# Side-chain swaps in a nanobody against a single-stranded DNA-binding protein

The target is the single-stranded DNA-binding protein of Glycocaulis.

Target sequence: MNRFDITGNLGQNAVIREIGRADGSFTEVAFISIASNVYGGKDRQGQPIYNVSWYDVATFRKDLISFLKKNGKKGAMLQISGEMDSERVQADGKYLTVTRFRVGQTGFMQLLRPGSDDSADERQSSTEQRPAFASDTLDDDLPF

Starting nanobody, numbered sequentially along its chain: EVQLVESGGGLVQAGGSLRLSCVASGIGANINFMAWYRQPPGNERDWVATIFYGKIEYADSVKGRFTVSRDNAKNTLYLQMNSLEPEDTATYYCWDFLRDIWGQGTLVTVSS

Backbone model:
Amino acid sequence: MNRFDITGNLGQNAVIREIGRADGSFTEVAFISIASNVYGGKDRQGQPIYNVSWYDVATFRKDLISFLKKNGKKGAMLQISGEMDSERVQADGKYLTVTRFRVGQTGFMQLLRPGSDDSADERQSSTEQRPAFASDTLDDDLPF
Amino acid sequence: EVQLVESGGGLVQAGGSLRLSCVASGIGANINFMAWYRQPPGNERDWVATIFYGKIEYADSVKGRFTVSRDNAKNTLYLQMNSLEPEDTATYYCWDFLRDIWGQGTLVTVSS
């Protein structure tokens, strides 16, 4: 079984784009960047330590795109279930493995807590640092 | 602050080949979600190819003649154009559709 489950907060509003397809039609795709906090023990008493991981998730599913147009605001807490794909691509004469997270037909998204318009995230308890959308390169804003 | 710069355009005879490059630069730049479009003189932009991670799809008009490749280490997207026809004359653009950023374009002229 290939499945991921992530609960976390959006670092920015969901991005919806139209892209061309081989039959000359256009389809929508939605992207989100979601931060997941994983408990990592306690420091010198008694503050819990959380490790923050960021995941980029995509979906072509029209109902989820509509859901994200309505609910995919910065700071929104979502529960997401989907699949991981891994592809080998050739770059500069060598193979790289590219892993992506997507929500296909058997997955779901659920809103657990709404986001704010442009207000500060009401997310508490866990770490709150959410970088803007960026490549998977550098992330100077991550807590640790 | 991501920037895209196309290059490699020029004048070529029908049946010839050209290779276009699109270099992505700036903080957060990558080439995971890209497209090639072209704008023939006096016409609207036409879709050429879509790159979604490792999946590449082509417009029917270029399928079999054009090939997209990537060099992720250099953040560079390539468009290899073979068997060029006068109808391929256009300004070619790369588009980062996640960030909604377009390059300035590179002109390709195919003479017969």
């Amino acid at each position: 079984m290939n499945r991921f489950d992530i609960t976390g907060n959006l670092g920015q509003n969901a991005v919806i784009r139209e892209i061309g397809r081989a039959d000359g039609s256009f389809t929508e795709v939605a992207f989100i960047s979601i931060a997941s906090n994983v408990y990592g023990g306690k420091d010198r008493q008694g503050q819990p330590i959380y490790n923050v991981s960021w995941y980029d998730v995509a979906t072509f599913r029209k109902d989820l795109i509509s859901f994200l147009k309505k609910n995919g605001k910065k700071g929104a807490m979502l529960q997401i279930s989907g699949e991981m794909d891994s592809e080998r691509v050739q770059a500069d004469g060598k193979y790289l493995t590219v892993t992506r997270f997507r929500v296909g037909q058997t997955g779901f998204m659920q809103l657990l807590r709404p986001g704010s318009d442009d207000s500060a995230d009401e997310r508490q308890s866990s770490t709150e640092q959410r970088p803007a959308f960026a490549s998977d390169t550098l992330d100077d804003d991550l807590p640790f | 602050e991501v920037q895209l710069v196309e290059s490699g355009g020029g004048l070529v005879q029908a049946g010839g080949s050209l290779r276009l490059s699109c270099v992505a630069s700036g903080i957060g730049a990558n080439i995971n979600f890209m497209a090639w479009y072209r704008q023939p003189p006096g016409n609207e932009r036409d879709w050429v190819a879509t790159i979604f991670y490792g999946k590449i799809e082509y417009a029917d008009s270029v399928k079999g003649r054009f090939t997209v490749s990537r060099d992720n280490a250099k953040n560079t997207l390539y468009l290899q154009m073979n068997s060029l026809e006068p109808e391929d004359t256009a300004t070619y653009y790369c588009w980062d559709f996640l960030r909604d950023i377009w390059g300035q374009g590179t002109l390709v002229t195919v003479s017969s």

Every structure and every change in binding described here is a computed prediction rather than a measurement.

## Step 1: A29Y

Is A29Y, in the binder's CDR1, a gain or a loss for predicted binding? Seemingly a loss. The alanine has no lasting contact with the target, and with tyrosine the nanobody cannot be placed reliably. The contacts do not explain why. The starting design remains the template, the best design so far.

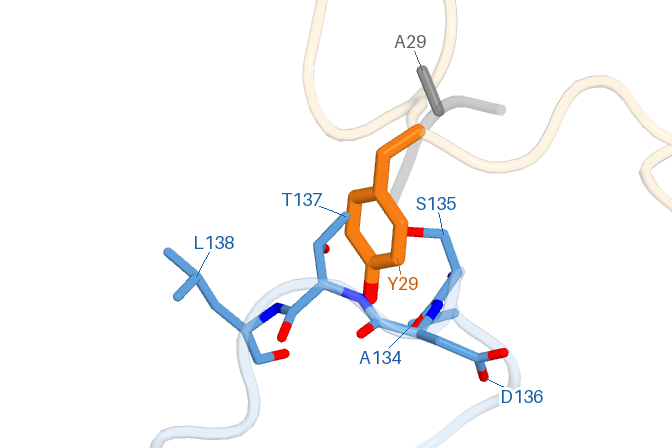
A29Y laid onto the template's pose near target residues A134 to L138, with the old side chain gray, the new one orange and the target's residues blue. Only one of the repeated predictions is pictured each time, with dashes for its possible hydrogen bonds; only those that persist from model to model count as bonds in the text.

## Step 2: F52Y

Is the F52Y variant predicted to bind less well than the template? No, about as well. In CDR2, F52 rests against the target's V29, F31, A58 and F60. Tyrosine keeps only F60 of these but hydrogen-bonds to target R21, while binder Y53 reaches target R102. New contacts may offset the lost nonpolar packing. The template keeps phenylalanine.

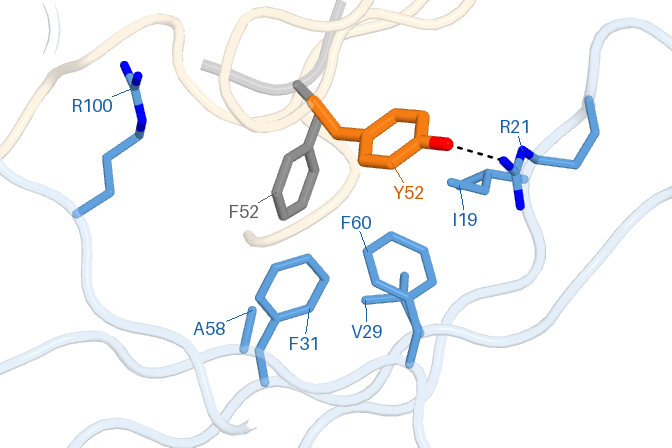
F52Y among target residues R21, V29, F31, A58 and F60.

## Step 3: F97M

How would F97M change the binder's engagement with the target? It is predicted to weaken it. F97, in CDR3, lies against the target's R17, I19 and F31, and its backbone hydrogen-bonds to R17. Methionine yields no dependable pose and is dropped. It too is nonpolar, but may be too flexible to fill this site firmly.

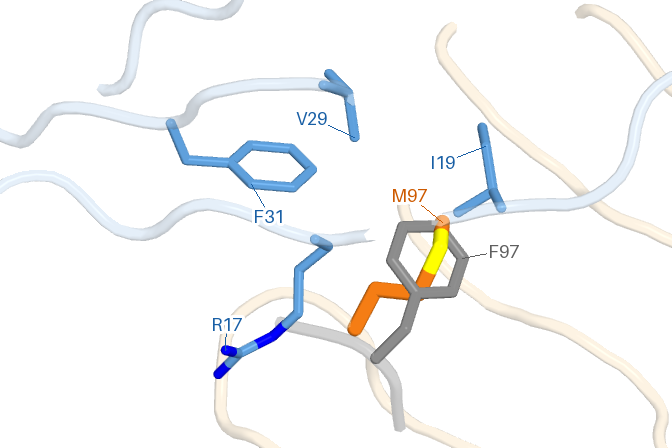
F97M with target residues R17, I19, V29 and F31.

## Step 4: E57L

Is E57L favourable or unfavourable for binding? Unfavourable, by prediction, so glutamate stays. E57, in CDR2, touches the target's R21 and A22, forming a salt bridge with the arginine and a hydrogen bond to the alanine's backbone. Leucine's side chain can make neither bond, which probably explains why the modelled complex becomes uncertain.

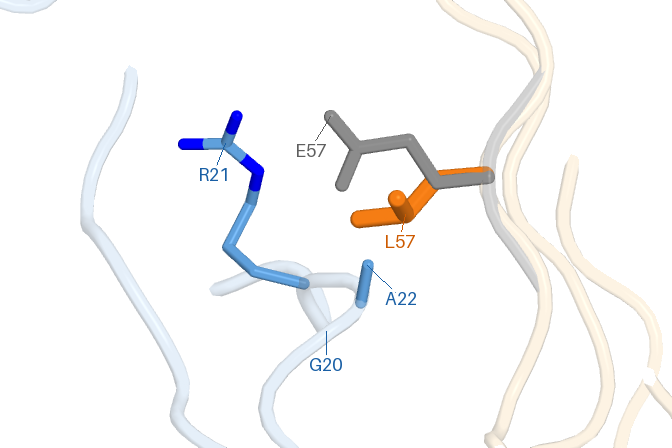
E57L laid onto the template's pose beside target residues G20, R21 and A22.

## Step 5: G28D, F52A, Y53R and Y58N

Would you call G28D, F52A, Y53R and Y58N together a gain or a loss? Seemingly a large loss, with no trustworthy pose predicted. In the template, G28 of CDR1 has no regular partner and Y58 of CDR2 only grazes target A22. F52A removes the ring from the target's nonpolar patch, and Y53R puts a positive charge where tyrosine leans on target R100. Either could hurt, but the four swaps cannot be separated, and none is kept.

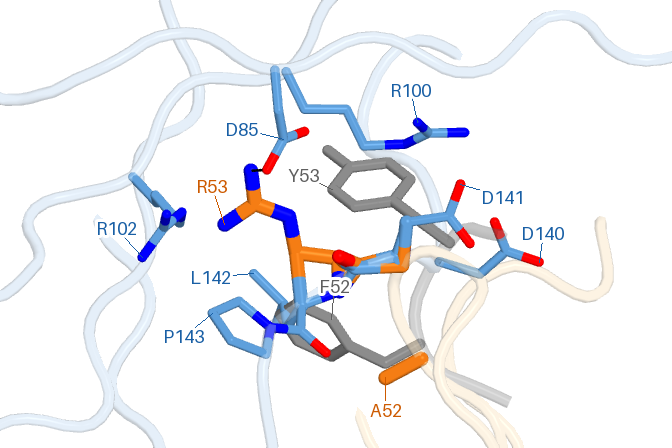
Y53R and F52A with target residues D85, R100, R102 and D140 to P143.

## Step 6: T50V

Is the T50V variant expected to bind less well than the template? Yes, far less well. T50, in CDR2, sits against target I19 and hydrogen-bonds to the backbone of target G20. Valine has nearly the same shape but no hydroxyl, and its complex cannot be modelled with confidence. That suggests the polar group matters in this template, which keeps it.

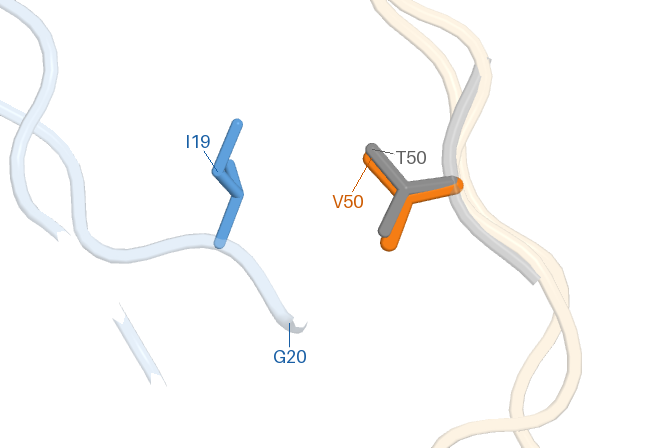
T50V laid onto the template's pose next to target residues I19 and G20.

## Step 7: T50P

What would T50P do to engagement? It is predicted to weaken it greatly, leaving no settled pose. Proline also lacks the hydroxyl that can bond to target G20, and its ring constrains the backbone, which may distort the binder's strand. The template is unchanged.

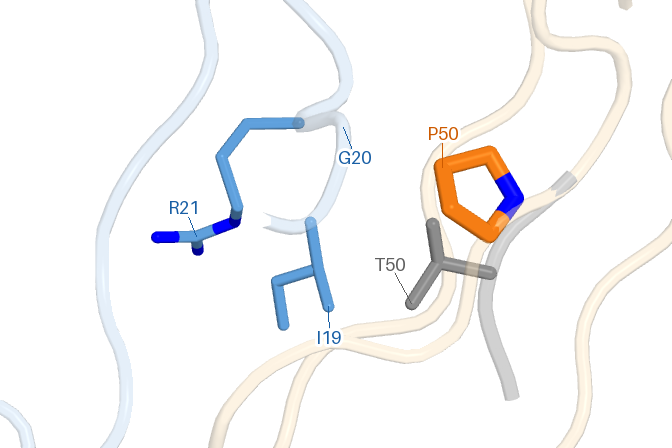
T50P laid onto the template's pose alongside target residues I19, G20 and R21.

## Step 8: L98R

Does L98R count as favourable or unfavourable? Favourable for predicted binding. L98, in CDR3, touches the target's V15 and F31, and its backbone hydrogen-bonds to target R17. Arginine gives up V15, keeps the other two and adds a salt bridge to target D56. Its long stem can apparently still cover the ring of F31 while its charged tip reaches the acid. This variant becomes the template.

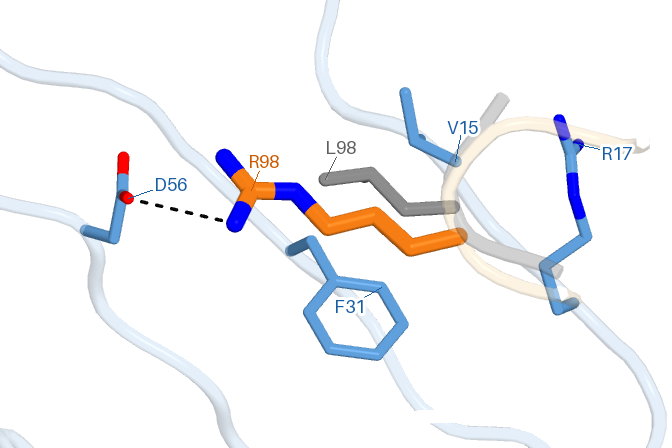
L98R with target residues V15, R17, F31 and D56.

## Step 9: F33W, T50A, G54N and Y58L

In your view, do F33W, T50A, G54N and Y58L add up to a gain or a loss? Seemingly a loss in predicted binding. In CDR1, tryptophan extends position 33 from target F31 to A58 and F60 as well. In CDR2, A50 loses threonine's hold on target I19 and G20, while positions 54 and 58 still only brush the target.

The nanobody also shifts. Its F52 leaves target V29 and F31 for I19, and its R98 loses the backbone bond to target R17. These losses may outweigh the larger ring's reach, though no single swap can be blamed. All four are discarded.

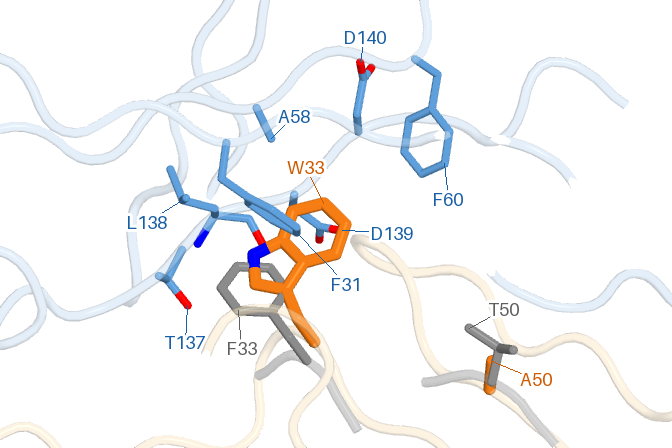
F33W and T50A with target residues F31, A58, F60 and T137 to D140.

## Step 10: F97D

Should the F97D variant bind less well than the template? Yes, far less well by prediction, and it finds no convincing pose. Although target R17 is close, the binder's phenylalanine covers the nonpolar I19 and F31 of the target. A short, charged aspartate would forfeit that packing and be costly to shield from water. F97 stays.

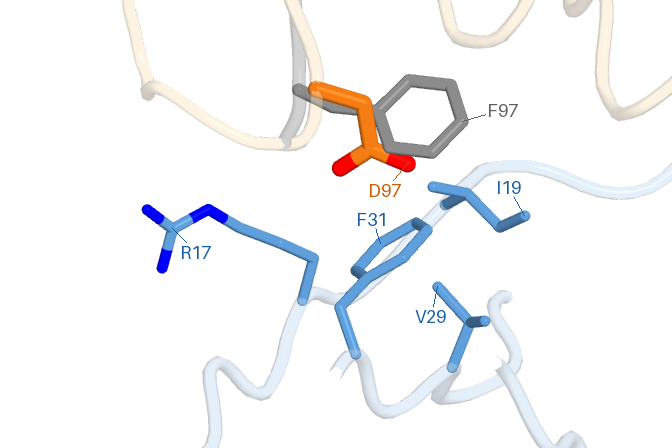
F97D laid onto the template's pose among target residues R17, I19, V29 and F31.

## Step 11: K55D

How would K55D alter engagement with the target? It strengthens it in the model. K55, in CDR2, lies against the target's terminal F144, whereas aspartate forms a salt bridge with target R102. Elsewhere, binder W47 gains target F26 and binder F52 loses target V29. With target R100 also nearby, a negative charge plausibly suits this spot better than a positive one. D55 joins R98 in the template.

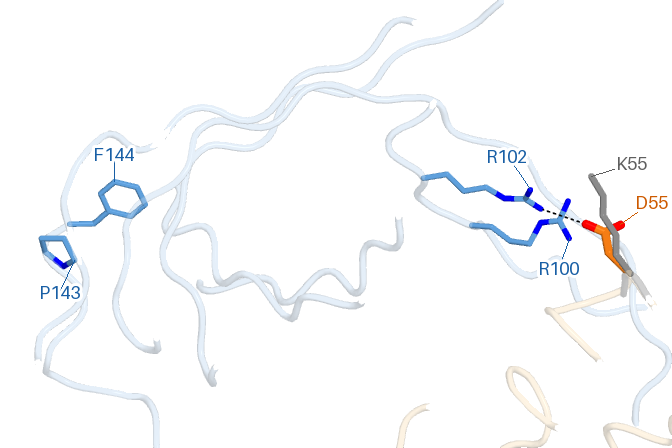
K55D near target residues R100, R102, P143 and F144.

## Step 12: F33N, Y53T, D55I and E57I

Is the combination of F33N, Y53T, D55I and E57I favourable or unfavourable? It is predicted to be strongly unfavourable. N33 still touches target F31, and T53 stays on target R100, adding a backbone hydrogen bond. Both isoleucines settle against target F144, at the expense of the salt bridges to target R102 and R21 and the bond to target A22. Binder T50 and G54 also lose hydrogen bonds, to target G20 and E87.

Removing two acids that pair with arginines is a likely cause, consistent with E57L, but the swaps are not isolated here. The template stands.

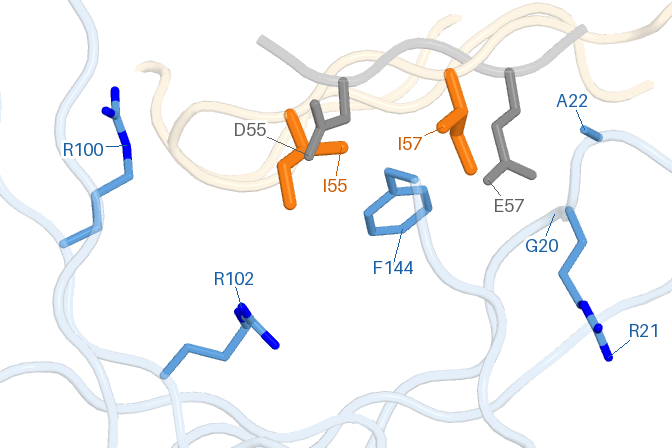
E57I and D55I with target residues R21, A22, R100, R102 and F144.

## Step 13: F52L, Y53Q, W95N and D100E

Would you judge F52L, Y53Q, W95N and D100E a gain or a loss? Seemingly a large loss in modelled binding. L52 keeps target F60 but not F31 or A58, while Q53 remains against target R100. In CDR3, N95 gives up tryptophan's faint touch on target R17 and E18, and E100 gains a salt bridge to R17. Binder T50 again loses its bond to target G20.

The new ion pair does not rescue the set, perhaps because packing at position 52 is thinner. None of these swaps is carried forward.

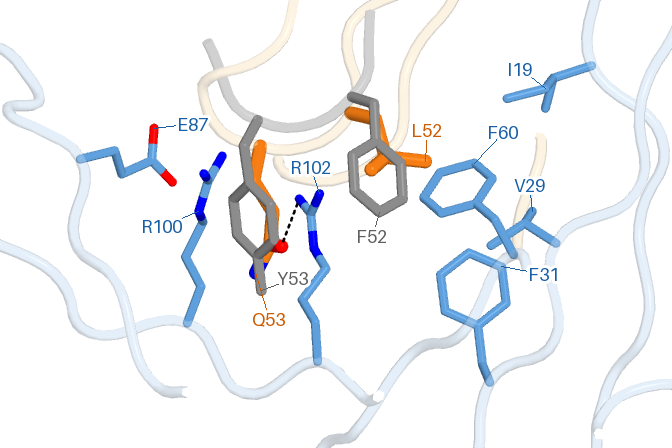
F52L and Y53Q with target residues F31, F60, R100 and R102.

## Step 14: F52R

Is the F52R variant predicted to bind less well than the template? Yes, much less well, with no clear placement on the target. Arginine brings a charge to the nonpolar surface of target F31, A58 and F60, close to the target's own arginines. Only tyrosine has matched phenylalanine here, which suggests a need for an aromatic ring. F52 is retained.

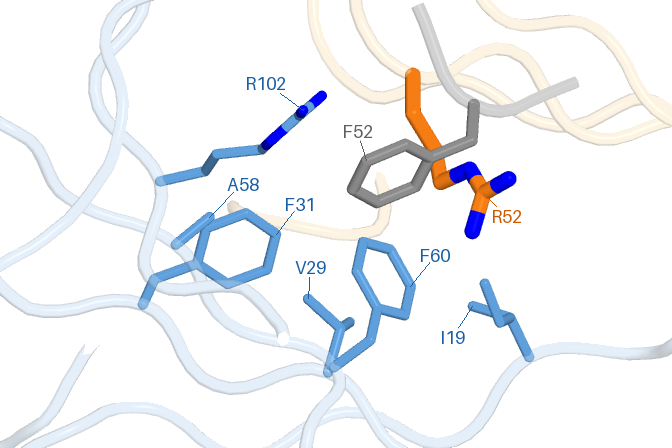
F52R among target residues F31, A58, F60 and R102.

## Step 15: I56V, A59I, F97I and R98K

How would I56V, A59I, F97I and R98K change engagement? They are predicted to strengthen it, and all four are kept. In CDR2, two positions without regular partners now lightly touch the target, V56 at F144 and I59 along R21 to G24. In CDR3, I97 preserves phenylalanine's contacts with target R17, I19 and F31, so a branched nonpolar side chain seems able to serve. K98 retains the salt bridge to target D56, the contact with F31 and the backbone bond to R17.

Binder F33 spreads onto target V29 and F60, while binder T50 leaves target I19 and G20 for F144. Its bond to G20 is therefore dispensable in this setting. No one swap can take the credit.

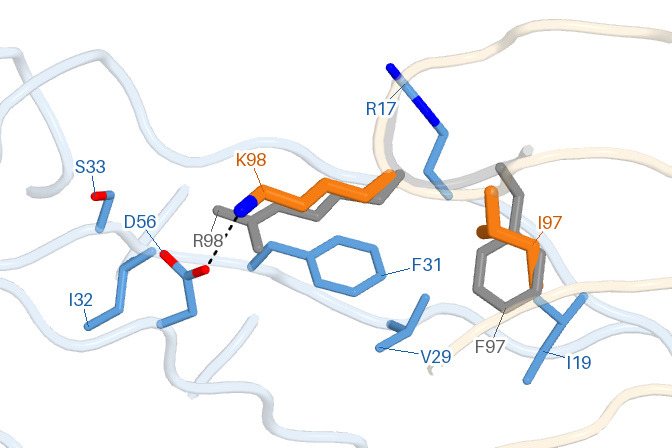
R98K and F97I with target residues R17, I19, F31 and D56.

## What the predictions favor

The best design overall is that of step 15, carrying K55D, I56V, A59I, F97I and L98K relative to the start. It is predicted to bind far better than the starting nanobody, with a confidently modelled interface.

Final sequence: EVQLVESGGGLVQAGGSLRLSCVASGIGANINFMAWYRQPPGNERDWVATIFYGDVEYIDSVKGRFTVSRDNAKNTLYLQMNSLEPEDTATYYCWDIKRDIWGQGTLVTVSS

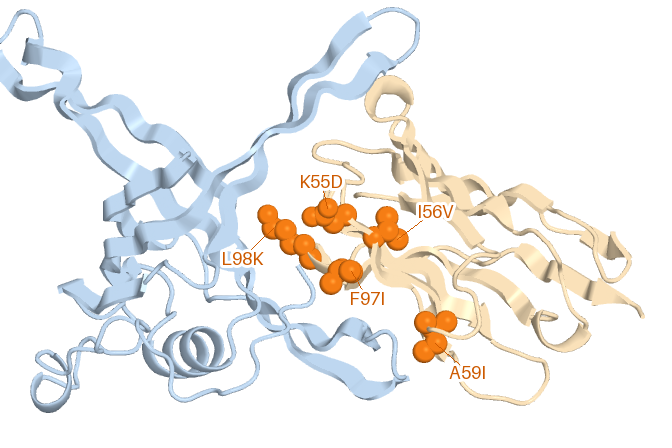
The whole final complex, with the target pale blue, the binder pale orange and the side chains that differ from the start as orange spheres.

The predictions favor nonpolar cover for the target's I19, V29, F31, A58 and F60. Binder F33 and F52 supply rings, and position 97 takes phenylalanine or, alongside the other swaps of step 15, isoleucine. The backbone at binder positions 97 and 98 hydrogen-bonds to target R17.

Around that core, they favor matched charges. Binder position 98 suits arginine or lysine facing target D56, and position 57 suits glutamate facing target R21. Position 55 suits aspartate, which pairs with target R102 when introduced and with R100 in the final model.

They disfavor arginine at binder position 52, aspartate or methionine at 97, tyrosine at 29, and nonpolar replacements for the paired acids. Threonine is the safest choice at 50, where valine and proline each bring a large predicted loss, even though the final design does without its hydrogen bond to target G20.